# Mutating an antibody Fv against a FlgD/Vpr Ig-like domain

The target was a FlgD/Vpr Ig-like domain-containing protein from Bacteria division TA06, possibly just one domain of it, and the binder was an antibody Fv.

Target sequence: MGIVGVGDKGEEGGFALGEPPRLLAPNRPNPFPDATTIQYVVPGRSSGRVPVRLMIYNILGQRVRTLVDRELTPGAYTVTWDGRDSAGIQAGSGIYFCRLEAGEASDVRKLVRMRGTSSR

Starting Fv: VH: DVQLVESGGGLVQPGGSRKLSCAASGFTFSRHDMHWVRQAPEKGLEWVAYINDYGSNKYYADTVKGRFTISRDNPKNTLFLQMTSLRSEDTAMYYCARDSIGLGPQPIGLDVWGAGTTVTVSS VL: DIQLTQSPASLAVSLGQRVTISCRASESLSSNGYSAVQWYQQKPGQPPKLLIYATSKLASGVPARFSGSGSGTDFSLNIHPVEEDDIAMYFCQQLNGFSATFGGGTKLEIK

Predicted complex (target, then binder):
């Protein structure tokens, strides 16, 4: 149903018994220099199609990229953000948000991009 | 009502240890990233630590790295700060704060703060 | 690391005047203009309260006499008209990945 959190040991912070799983898993890697993989869940029990949008926003609330905009059946999915905005230009280092809308359900996660930060 | 309540402060000797707690109520704690922020007497705010909603991603200010550990117990709606090797410069009011990340493309900010708990490091 | 410098450190103004508090970052956090600052108000004996986020957007319940602006490394909080309820410390804050930096604070008093 939902994606289990990265706390695979159940020792801290992760989802416990009785909590609904998040629709968005933590992206990997995070922070990321170039690309990150986003796992998401489209809720439901039927094979019916659900309108799904998965969008990237910057800290000013401006939409940077739409990664998914289509109807999908319930299930678990994966998409990669290559760090490019809608014009194909590399987005800078900083904080971004991934917003999932799946039917009437939604979820948001923070992504951190750290480009070009070299250890000197 | 949305509320954060810190506890566990008090007087401690240099080199000592203390564990702070922050009890959350009135919101779904397990869906929010959390922070600790401190304020020395008559001074400004200093960010201390961050933990994501799952507890899998943690970051610390350089001034506390290696000495402080942030953690959370989501079933109990509680955030923690384990402090060790305490120094006089760690004397401060310690606040827990909720990251405002919620529904939609939301701006960032620490939108809910507790009233704080005081840690005094003195010989 | 990014340093945030607020100015002035303190000021006293008459009711109804305009106040501008400056926050300057030592460097831009984003090369593509995605820099933003949050502003917090802390009244005596109280925890901080979020006033402004994303540089210019008002937090819930914050009166319109507060406003924020800026970009790059230079940001401002404006209060006009200043009211007695505005006596407080004001802090700017910038997020750097998962970490945060606060400015040194500005104390506002009413003459």
């Amino acid at each position: 149903m939902g994606i289990v959190g990265v706390g695979d040991k159940g020792e801290e912070g992760g989802f416990a018994l009785g909590e609904p799983p998040r629709l968005l898993a933590p992206n990997r890697p995070n922070p990321f220099p170039d690309a990150t993989t986003i796992q998401y869940v489209v809720p439901g029990r039927s094979s019916g199609r659900v309108p799904v949008r998965l969008m990237i926003y910057n800290i000013l609330g401006q939409r940077v990229r739409t990664l998914v905009d289509r109807e999908l059946t319930p299930g678990a999915y994966t998409v990669t953000w290559d760090g490019r905005d809608s014009a194909g230009i590399q987005a800078g280092s900083g904080i971004y948000f991934c917003r999932l809308e799946a039917g009437e359900a939604s979820d948001v996660r923070k992504l951190v991009r750290m480009r070009g930060t070299s250890s000197r | 009502d949305v509320q954060l309540v810190e506890s566990g402060g008090g007087l401690v000797q240099p080199g000592g240890s203390r564990k702070l707690s922050c009890a959350a109520s009135g919101f779904t704690f397990s869906r929010h990233d959390m922070h600790w922020v401190r304020q020395a007497p008559e001074k400004g705010l200093e960010w201390v630590a961050y933990i994501n909603d799952y507890g899998s991603n943690k970051y610390y200010a350089d001034t506390v790295k290696g000495r402080f550990t942030i953690s959370r117990d989501n079933p109990k709606n509680t955030l923690f700060l384990q402090m060790t090797s305490l120094r006089s410069e760690d004397t401060a009011m310690y606040y827990c704060a909720r990251d405002s990340i919620g529904l939609g493309p939301q701006p960032i900010g620490l939108d809910v703060w507790g009233a704080g708990t005081t840690v005094t490091v003195s010989s | 690391d990014i340093q945030l410098t607020q100015s002035p450190a303190s000021l006293a103004v008459s009711l109804g005047q305009r106040v501008t508090i400056s926050c300057r970052a030592s460097e831009s956090l984003s090369s593509n203009g995605y820099s933003a600052v949050q502003w917090y108000q802390q009244k005596p004996g109280q925890p901080p309260k979020l006033l402004i986020y994303a540089t210019s957007k008002l937090a819930s319940g914050v009166p319109a006499r507060f406003s924020g602006s800026g970009s790059g490394t230079d940001f401002s909080l404006n209060i006009h008209p200043v009211e007695e309820d505005d006596i407080a410390m004001y802090f700017c804050q910038q997020l750097n990945g998962f970490s945060a930096t606060f400015g040194g604070g500005t104390k506002l008093e009413i003459k």

The site combined hydrophobic and positively charged surfaces. The target's strands offered Ile95, Phe97 and Val112, joined by Pro31 and Ile59 from its loops. Its basic residues met acidic partners in the starting Fv: Arg22 and Arg109 paired with VH Asp53, and Lys110 with VH Asp99.

Binder residues carry a VH or VL label, and unlabelled residues belong to the target. Numbering runs sequentially along each chain. Each variant was built from, and compared with, the best design so far, called the parent sequence. All structures and binding effects here were computed, and none was measured.

## VL F98I

The CDR-L3 mutation VL F98I was predicted to strengthen binding, and this variant became the parent sequence. The phenylalanine had rested against Asn30, Pro31 and Val112, and isoleucine kept Pro31 and Val112. Elsewhere, VL Tyr34 traded Tyr96 for Leu60, while VH Tyr54 and VL Asn32 lost hydrogen bonds. A compact aliphatic side chain may fit this patch better, though the contacts alone did not explain the gain.

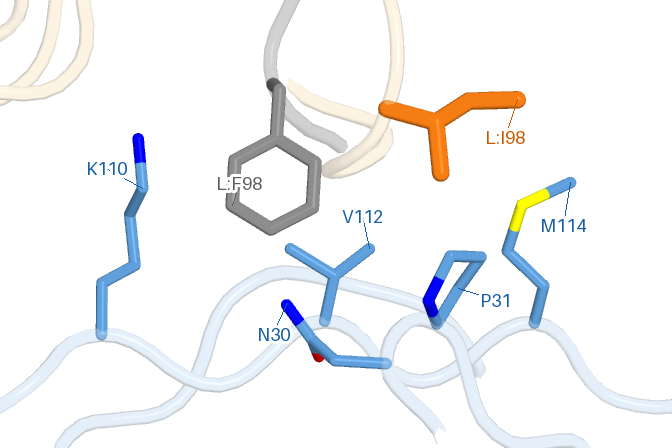
VL F98I beside Asn30, Pro31 and Val112, with the old side chain in gray, the new one in orange and target residues in blue. In every panel, a dashed line is a polar contact in that particular model; the text follows the consensus of the predictions, so the two can differ.

## VH Y54H

With VH Y54H in CDR-H2, the modelled interaction got weaker. Histidine preserved the tyrosine's packing against Pro26 and added a hydrogen bond to Arg109, so no missing contact accounted for the loss. The parent sequence kept its tyrosine.

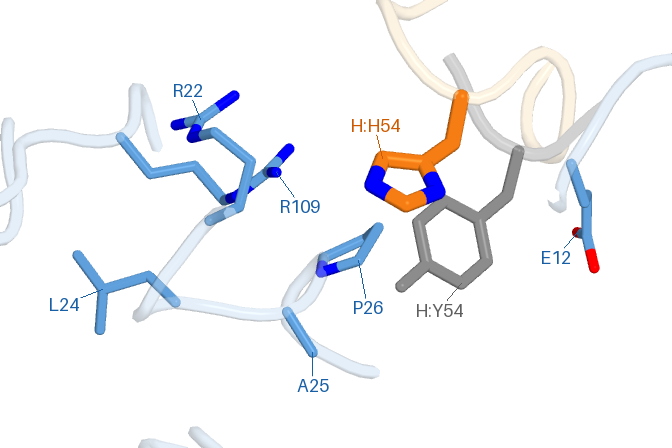
VH Y54H near Arg22, Pro26 and Arg109.

## VH D53Q and VH Y54W

Combining VH D53Q with VH Y54W brought a large predicted loss. The aspartate had formed salt bridges with Arg22 and Arg109, whereas neutral glutamine only hydrogen-bonded and packed with Arg22. Tryptophan reached beyond Pro26 to those same arginines, but VH Tyr59 came away from Pro31. Removing a negative charge from this basic patch was a plausible cause, although neither mutation was tested alone.

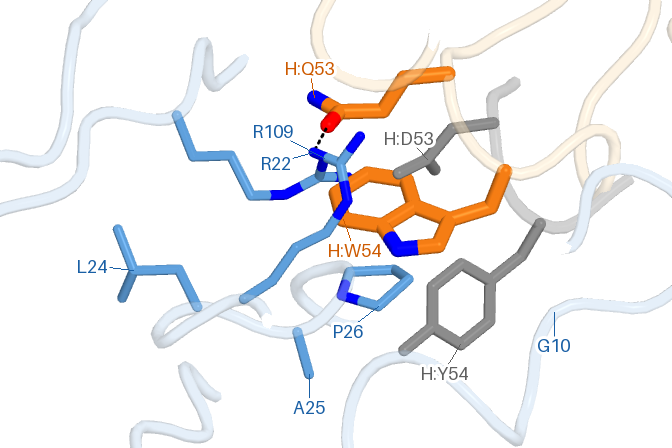
VH D53Q and VH Y54W with Arg22, Pro26 and Arg109.

## VL Y34R and VL N96F

VL Y34R and VL N96F together were predicted to weaken binding sharply. In the parent sequence, VL Tyr34 of CDR-L1 lay against Ile59 and Leu60, and VL Asn96 of CDR-L3 grazed Val112. The variant could not be placed reliably on the target, so its contacts were unknown. A charged arginine may have been a poor partner for that hydrophobic loop, but either mutation could have been responsible.

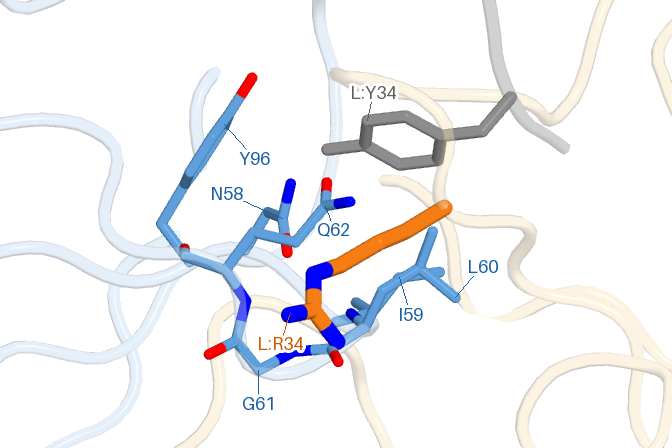
VL Y34R near Ile59 and Leu60, with the variant laid onto the parent's pose.

## VL G97E

The modelled interaction became much weaker with VL G97E. This CDR-L3 glycine had only brushed Ile95 and Val112. Glutamate formed a salt bridge with Arg115, but the Fv shifted, and VL Ile98 lost Pro31 as VL Tyr34 picked up Tyr96. Glycine's small size or backbone freedom may have mattered more to the loop than a new charge pair.

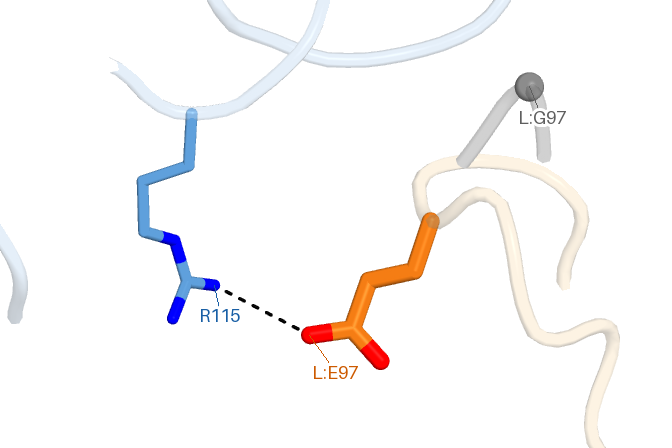
VL G97E and Arg115, with the old binder laid onto the new pose.

## VH Y59K and VL I98L

A predicted loss followed from VH Y59K with VL I98L. VH Tyr59, in CDR-H2, had hydrogen-bonded to the Asn30 backbone and leaned on Pro31, while lysine hardly reached Pro31. VL Leu98 covered Pro31 and Val112 just as isoleucine had. Aromatic rings stack well on proline, so the missing tyrosine was the likelier cause, though the pairing left that unproven.

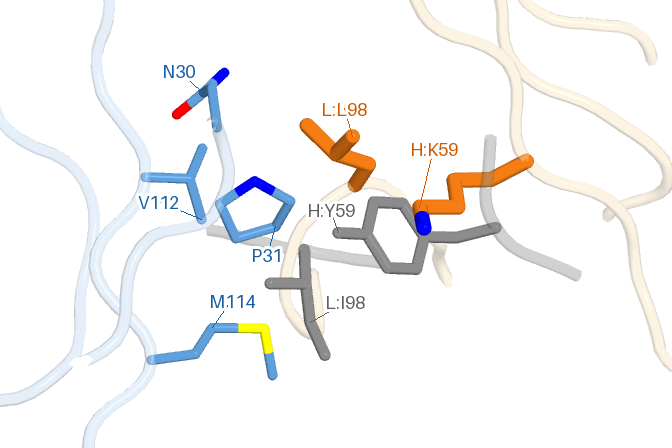
VH Y59K and VL I98L around Asn30, Pro31 and Val112.

## VL Y34H and VL A36Y

The CDR-L1 mutations VL Y34H and VL A36Y left predicted binding about the same. Histidine held Leu60 but gave up Ile59, while the new tyrosine settled against Ile59, which alanine had scarcely touched. Sharing out the same hydrophobic surface may have amounted to an even trade. Neither mutation was carried forward.

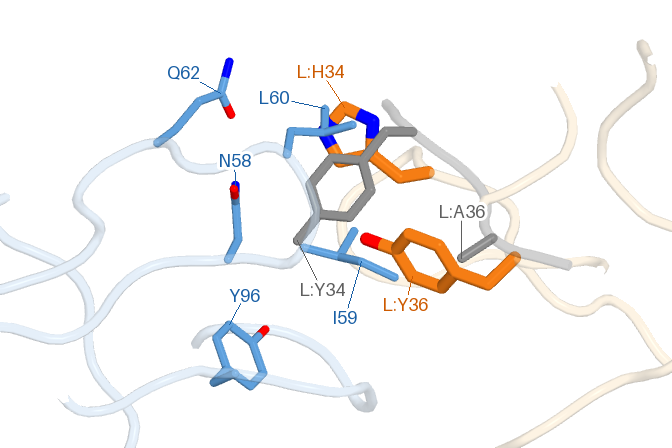
VL Y34H and VL A36Y beside Ile59 and Leu60.

## VH G102V and VL L95I

Pairing VH G102V in CDR-H3 with VL L95I in CDR-L3 made the modelled interaction far weaker. The glycine had skimmed Phe97, and valine made only glancing contact with Phe97 and Val108. The new isoleucine packed more fully against the target's Ile95 than leucine had. These contacts did not explain the loss. Beta-branched side chains restrict the backbone, so strain in either loop was one possibility.

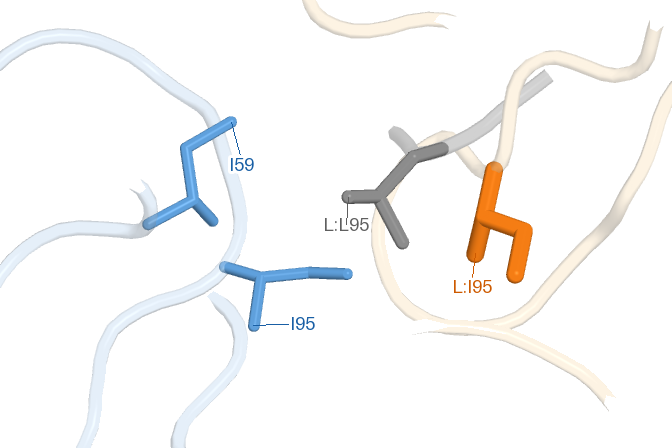
VL L95I with the target's Ile59 and Ile95.

## VL Y34D and VL G97E

VL Y34D with VL G97E was predicted to weaken binding. Aspartate only grazed Asn58, Ile59 and Leu60, giving up the tyrosine's hydrophobic packing, and glutamate again paired with Arg115. The loss was smaller than with VL G97E alone, so the aspartate could not simply be blamed, and the contacts left the difference unexplained. The parent sequence still carried only VL F98I.

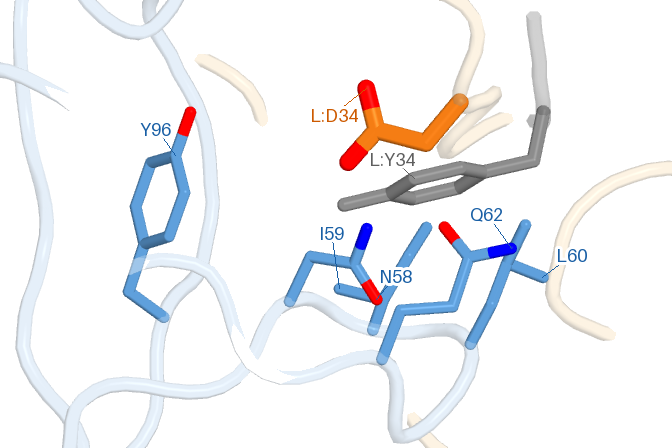
VL Y34D near Asn58, Ile59 and Leu60.

## VH N57D and VH P105F

VH N57D and VH P105F produced a predicted gain, and both entered the parent sequence. In CDR-H3, the proline had made no lasting target contact, whereas phenylalanine lay across Tyr57, Phe97, Arg99 and Val108. It took over much of that surface from VH Leu103. In CDR-H2, aspartate lost the asparagine's hydrogen bond to the Asn30 backbone.

The pose also shifted, bringing VH Ser30 and VH Tyr54 to Arg22 and letting that tyrosine hydrogen-bond to the Leu24 backbone. A broad aromatic ring plausibly suited the face of the strands, but its contribution was not separated from the aspartate's.

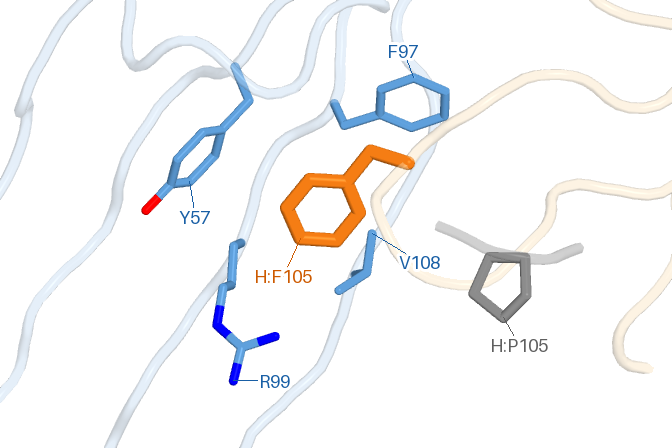
VH P105F with Tyr57, Phe97, Arg99 and Val108, the old binder laid onto the new pose.

## VH Y54D and VL N96T

Predicted binding fell steeply with VH Y54D and VL N96T. The tyrosine had packed against Arg22, Pro26 and Arg109 and hydrogen-bonded to Arg22 and the Leu24 backbone. Aspartate retained just a faint contact with Pro26. Threonine exchanged the asparagine's packing on Met114 for a backbone hydrogen bond with Gly94, and VH Ile101 and VL Gly97 both lost Lys110. Even near arginines, a negative charge seemed no substitute for the ring, although the threonine may have shared the blame.

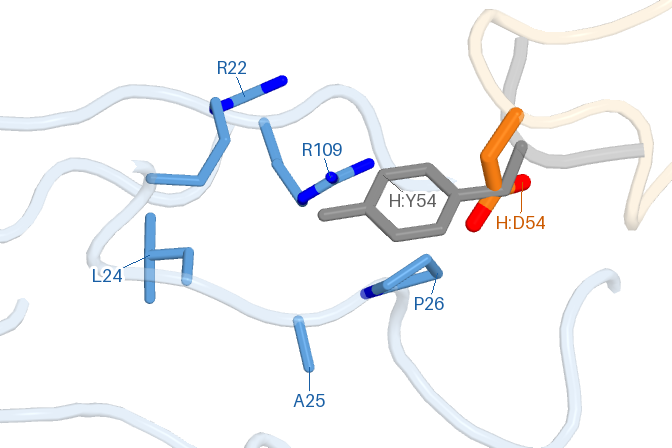
VH Y54D among Arg22, Leu24, Pro26 and Arg109.

## VH P107L

VH P107L made little difference to the modelled interaction. The CDR-H3 proline had contacted Ile59, Ile95 and Phe97, and leucine kept only Ile95. VH Tyr54 also lost its bond to Leu24, and VH Ile101 its packing on Lys110. Why this cost so little was unclear. The proline stayed.

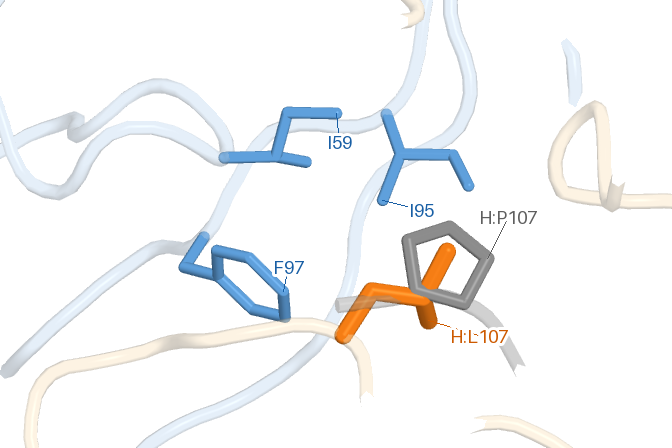
VH P107L beside Ile59, Ile95 and Phe97.

## VH Y59H and VL N96M

The variant carrying VH Y59H and VL N96M showed a predicted loss. Histidine still sat on Pro31 but lacked the tyrosine's hydrogen bond to the Asn30 backbone, perhaps because of its shorter reach. Methionine, though more hydrophobic than asparagine, only brushed Ile95 and Met114. VH Arg31 also lost a salt bridge with Asp107, and VH Phe105 slipped off Tyr57, leaving several possible causes.

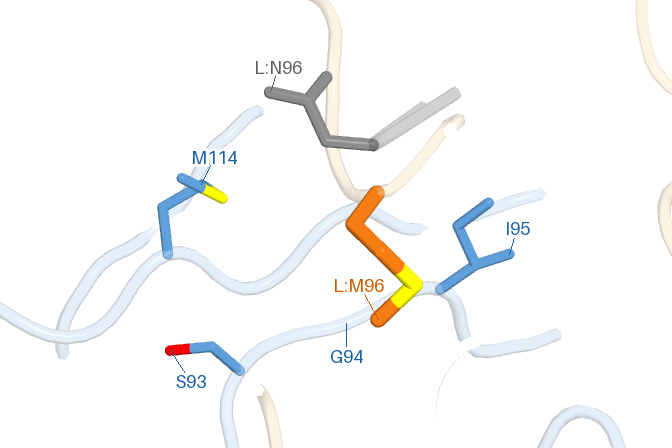
VL N96M near Gly94, Ile95 and Met114.

## VH Q106M

VH Q106M in CDR-H3 was predicted to weaken binding. Glutamine had lightly touched Ile59, and methionine found no consistent partner. The Fv moved, gaining packing on Ile59 and Ile95 through other residues, while VH Ser30 lost its bond to Arg22 and VH Tyr54 lost Leu24 and Arg109. The cost may therefore have been indirect, arising from the altered pose.

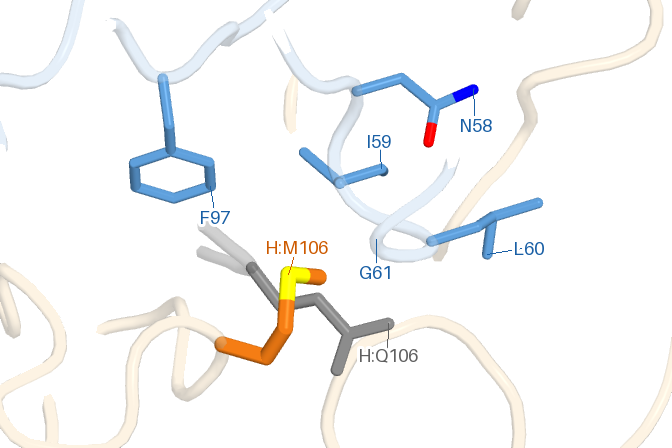
VH Q106M near Ile59, Leu60 and Phe97, with the old binder laid onto the new pose.

## VH Y54W and VH Y59Q

Replacing two CDR-H2 tyrosines through VH Y54W and VH Y59Q made the modelled interaction weaker. In a shifted pose, tryptophan lay against Gly5, Ala25 and Pro26, without the old contacts to Arg22, Leu24 and Arg109. Glutamine lost the Asn30 hydrogen bond and scarcely met Pro31. Each tyrosine had combined packing with hydrogen bonding, which neither replacement reproduced, so either could have contributed.

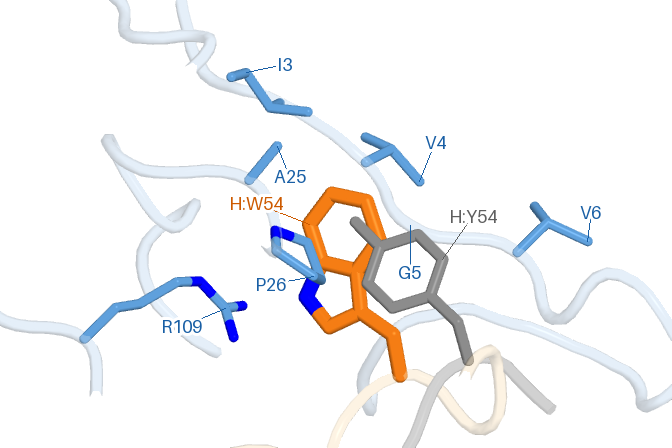
VH Y54W with Gly5, Ala25, Pro26 and Arg109.

## VH D99E and VH Q106T

With VH D99E and VH Q106T in CDR-H3, the modelled interaction got stronger, and both mutations were kept. Glutamate preserved the aspartate's salt bridge with Lys110, and threonine, like glutamine, only grazed Ile59. VH Arg31 gained a hydrogen bond to the Pro20 backbone, while VH Ile101 came off Lys110. The longer acid may have reached the lysine more comfortably, or threonine may have favored a useful loop shape, but the contacts gave no clear answer.

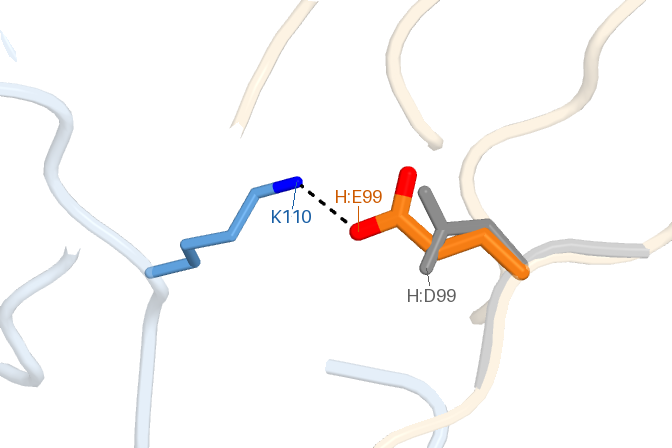
VH D99E and Lys110, with the old binder laid onto the new pose.

## The resulting Fv

The best design carried VL F98I together with VH N57D, D99E, P105F and Q106T. It was predicted to bind far more strongly than the starting Fv, and its interface was modelled with confidence.

Final sequence: VH: DVQLVESGGGLVQPGGSRKLSCAASGFTFSRHDMHWVRQAPEKGLEWVAYINDYGSDKYYADTVKGRFTISRDNPKNTLFLQMTSLRSEDTAMYYCARESIGLGFTPIGLDVWGAGTTVTVSS VL: DIQLTQSPASLAVSLGQRVTISCRASESLSSNGYSAVQWYQQKPGQPPKLLIYATSKLASGVPARFSGSGSGTDFSLNIHPVEEDDIAMYFCQQLNGISATFGGGTKLEIK

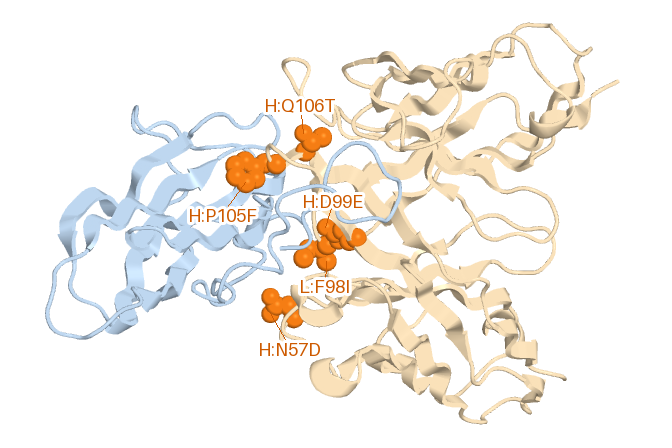
The final complex, with the target in pale blue, the binder in pale orange and the side chains that differ from the start as orange spheres.

## What this target wants from a binder

The predictions favored acidic side chains facing the target's basic residues. In the final model, VH Asp53 paired with Arg22 and Arg109, VH Asp57 with Arg28, and VH Asp33 and VH Glu99 with Lys110. Placement mattered, since both variants that reached Arg115 through VL Glu97 were predicted losses.

They also favored tyrosine at VH 54 and VH 59, where each packed on a target proline and hydrogen-bonded to the nearby backbone. Every variant replacing either was modelled as weaker, although only VH Y54H tested such a change alone.

On the hydrophobic surfaces, the preferred design put an aromatic ring at VH 105 over Tyr57, Phe97 and Val108, and a compact isoleucine at VL 98 against Pro31 and Val112. VL Tyr34 covered Ile59 and Leu60, where another arrangement of rings did about as well, and VH 107 accepted proline or leucine.

The predictions argued against replacing the glycine at VL 97 with glutamate or placing methionine at VH 106. Less certainly, because the mutations came in pairs, they disfavored neutralizing VH Asp53, replacing VL Asn96, and adding beta-branched residues at VH 102 and VL 95. Overall, they favored keeping the acid pairings and tyrosine contacts intact, and an extra hydrogen bond or salt bridge was no guarantee of a predicted gain.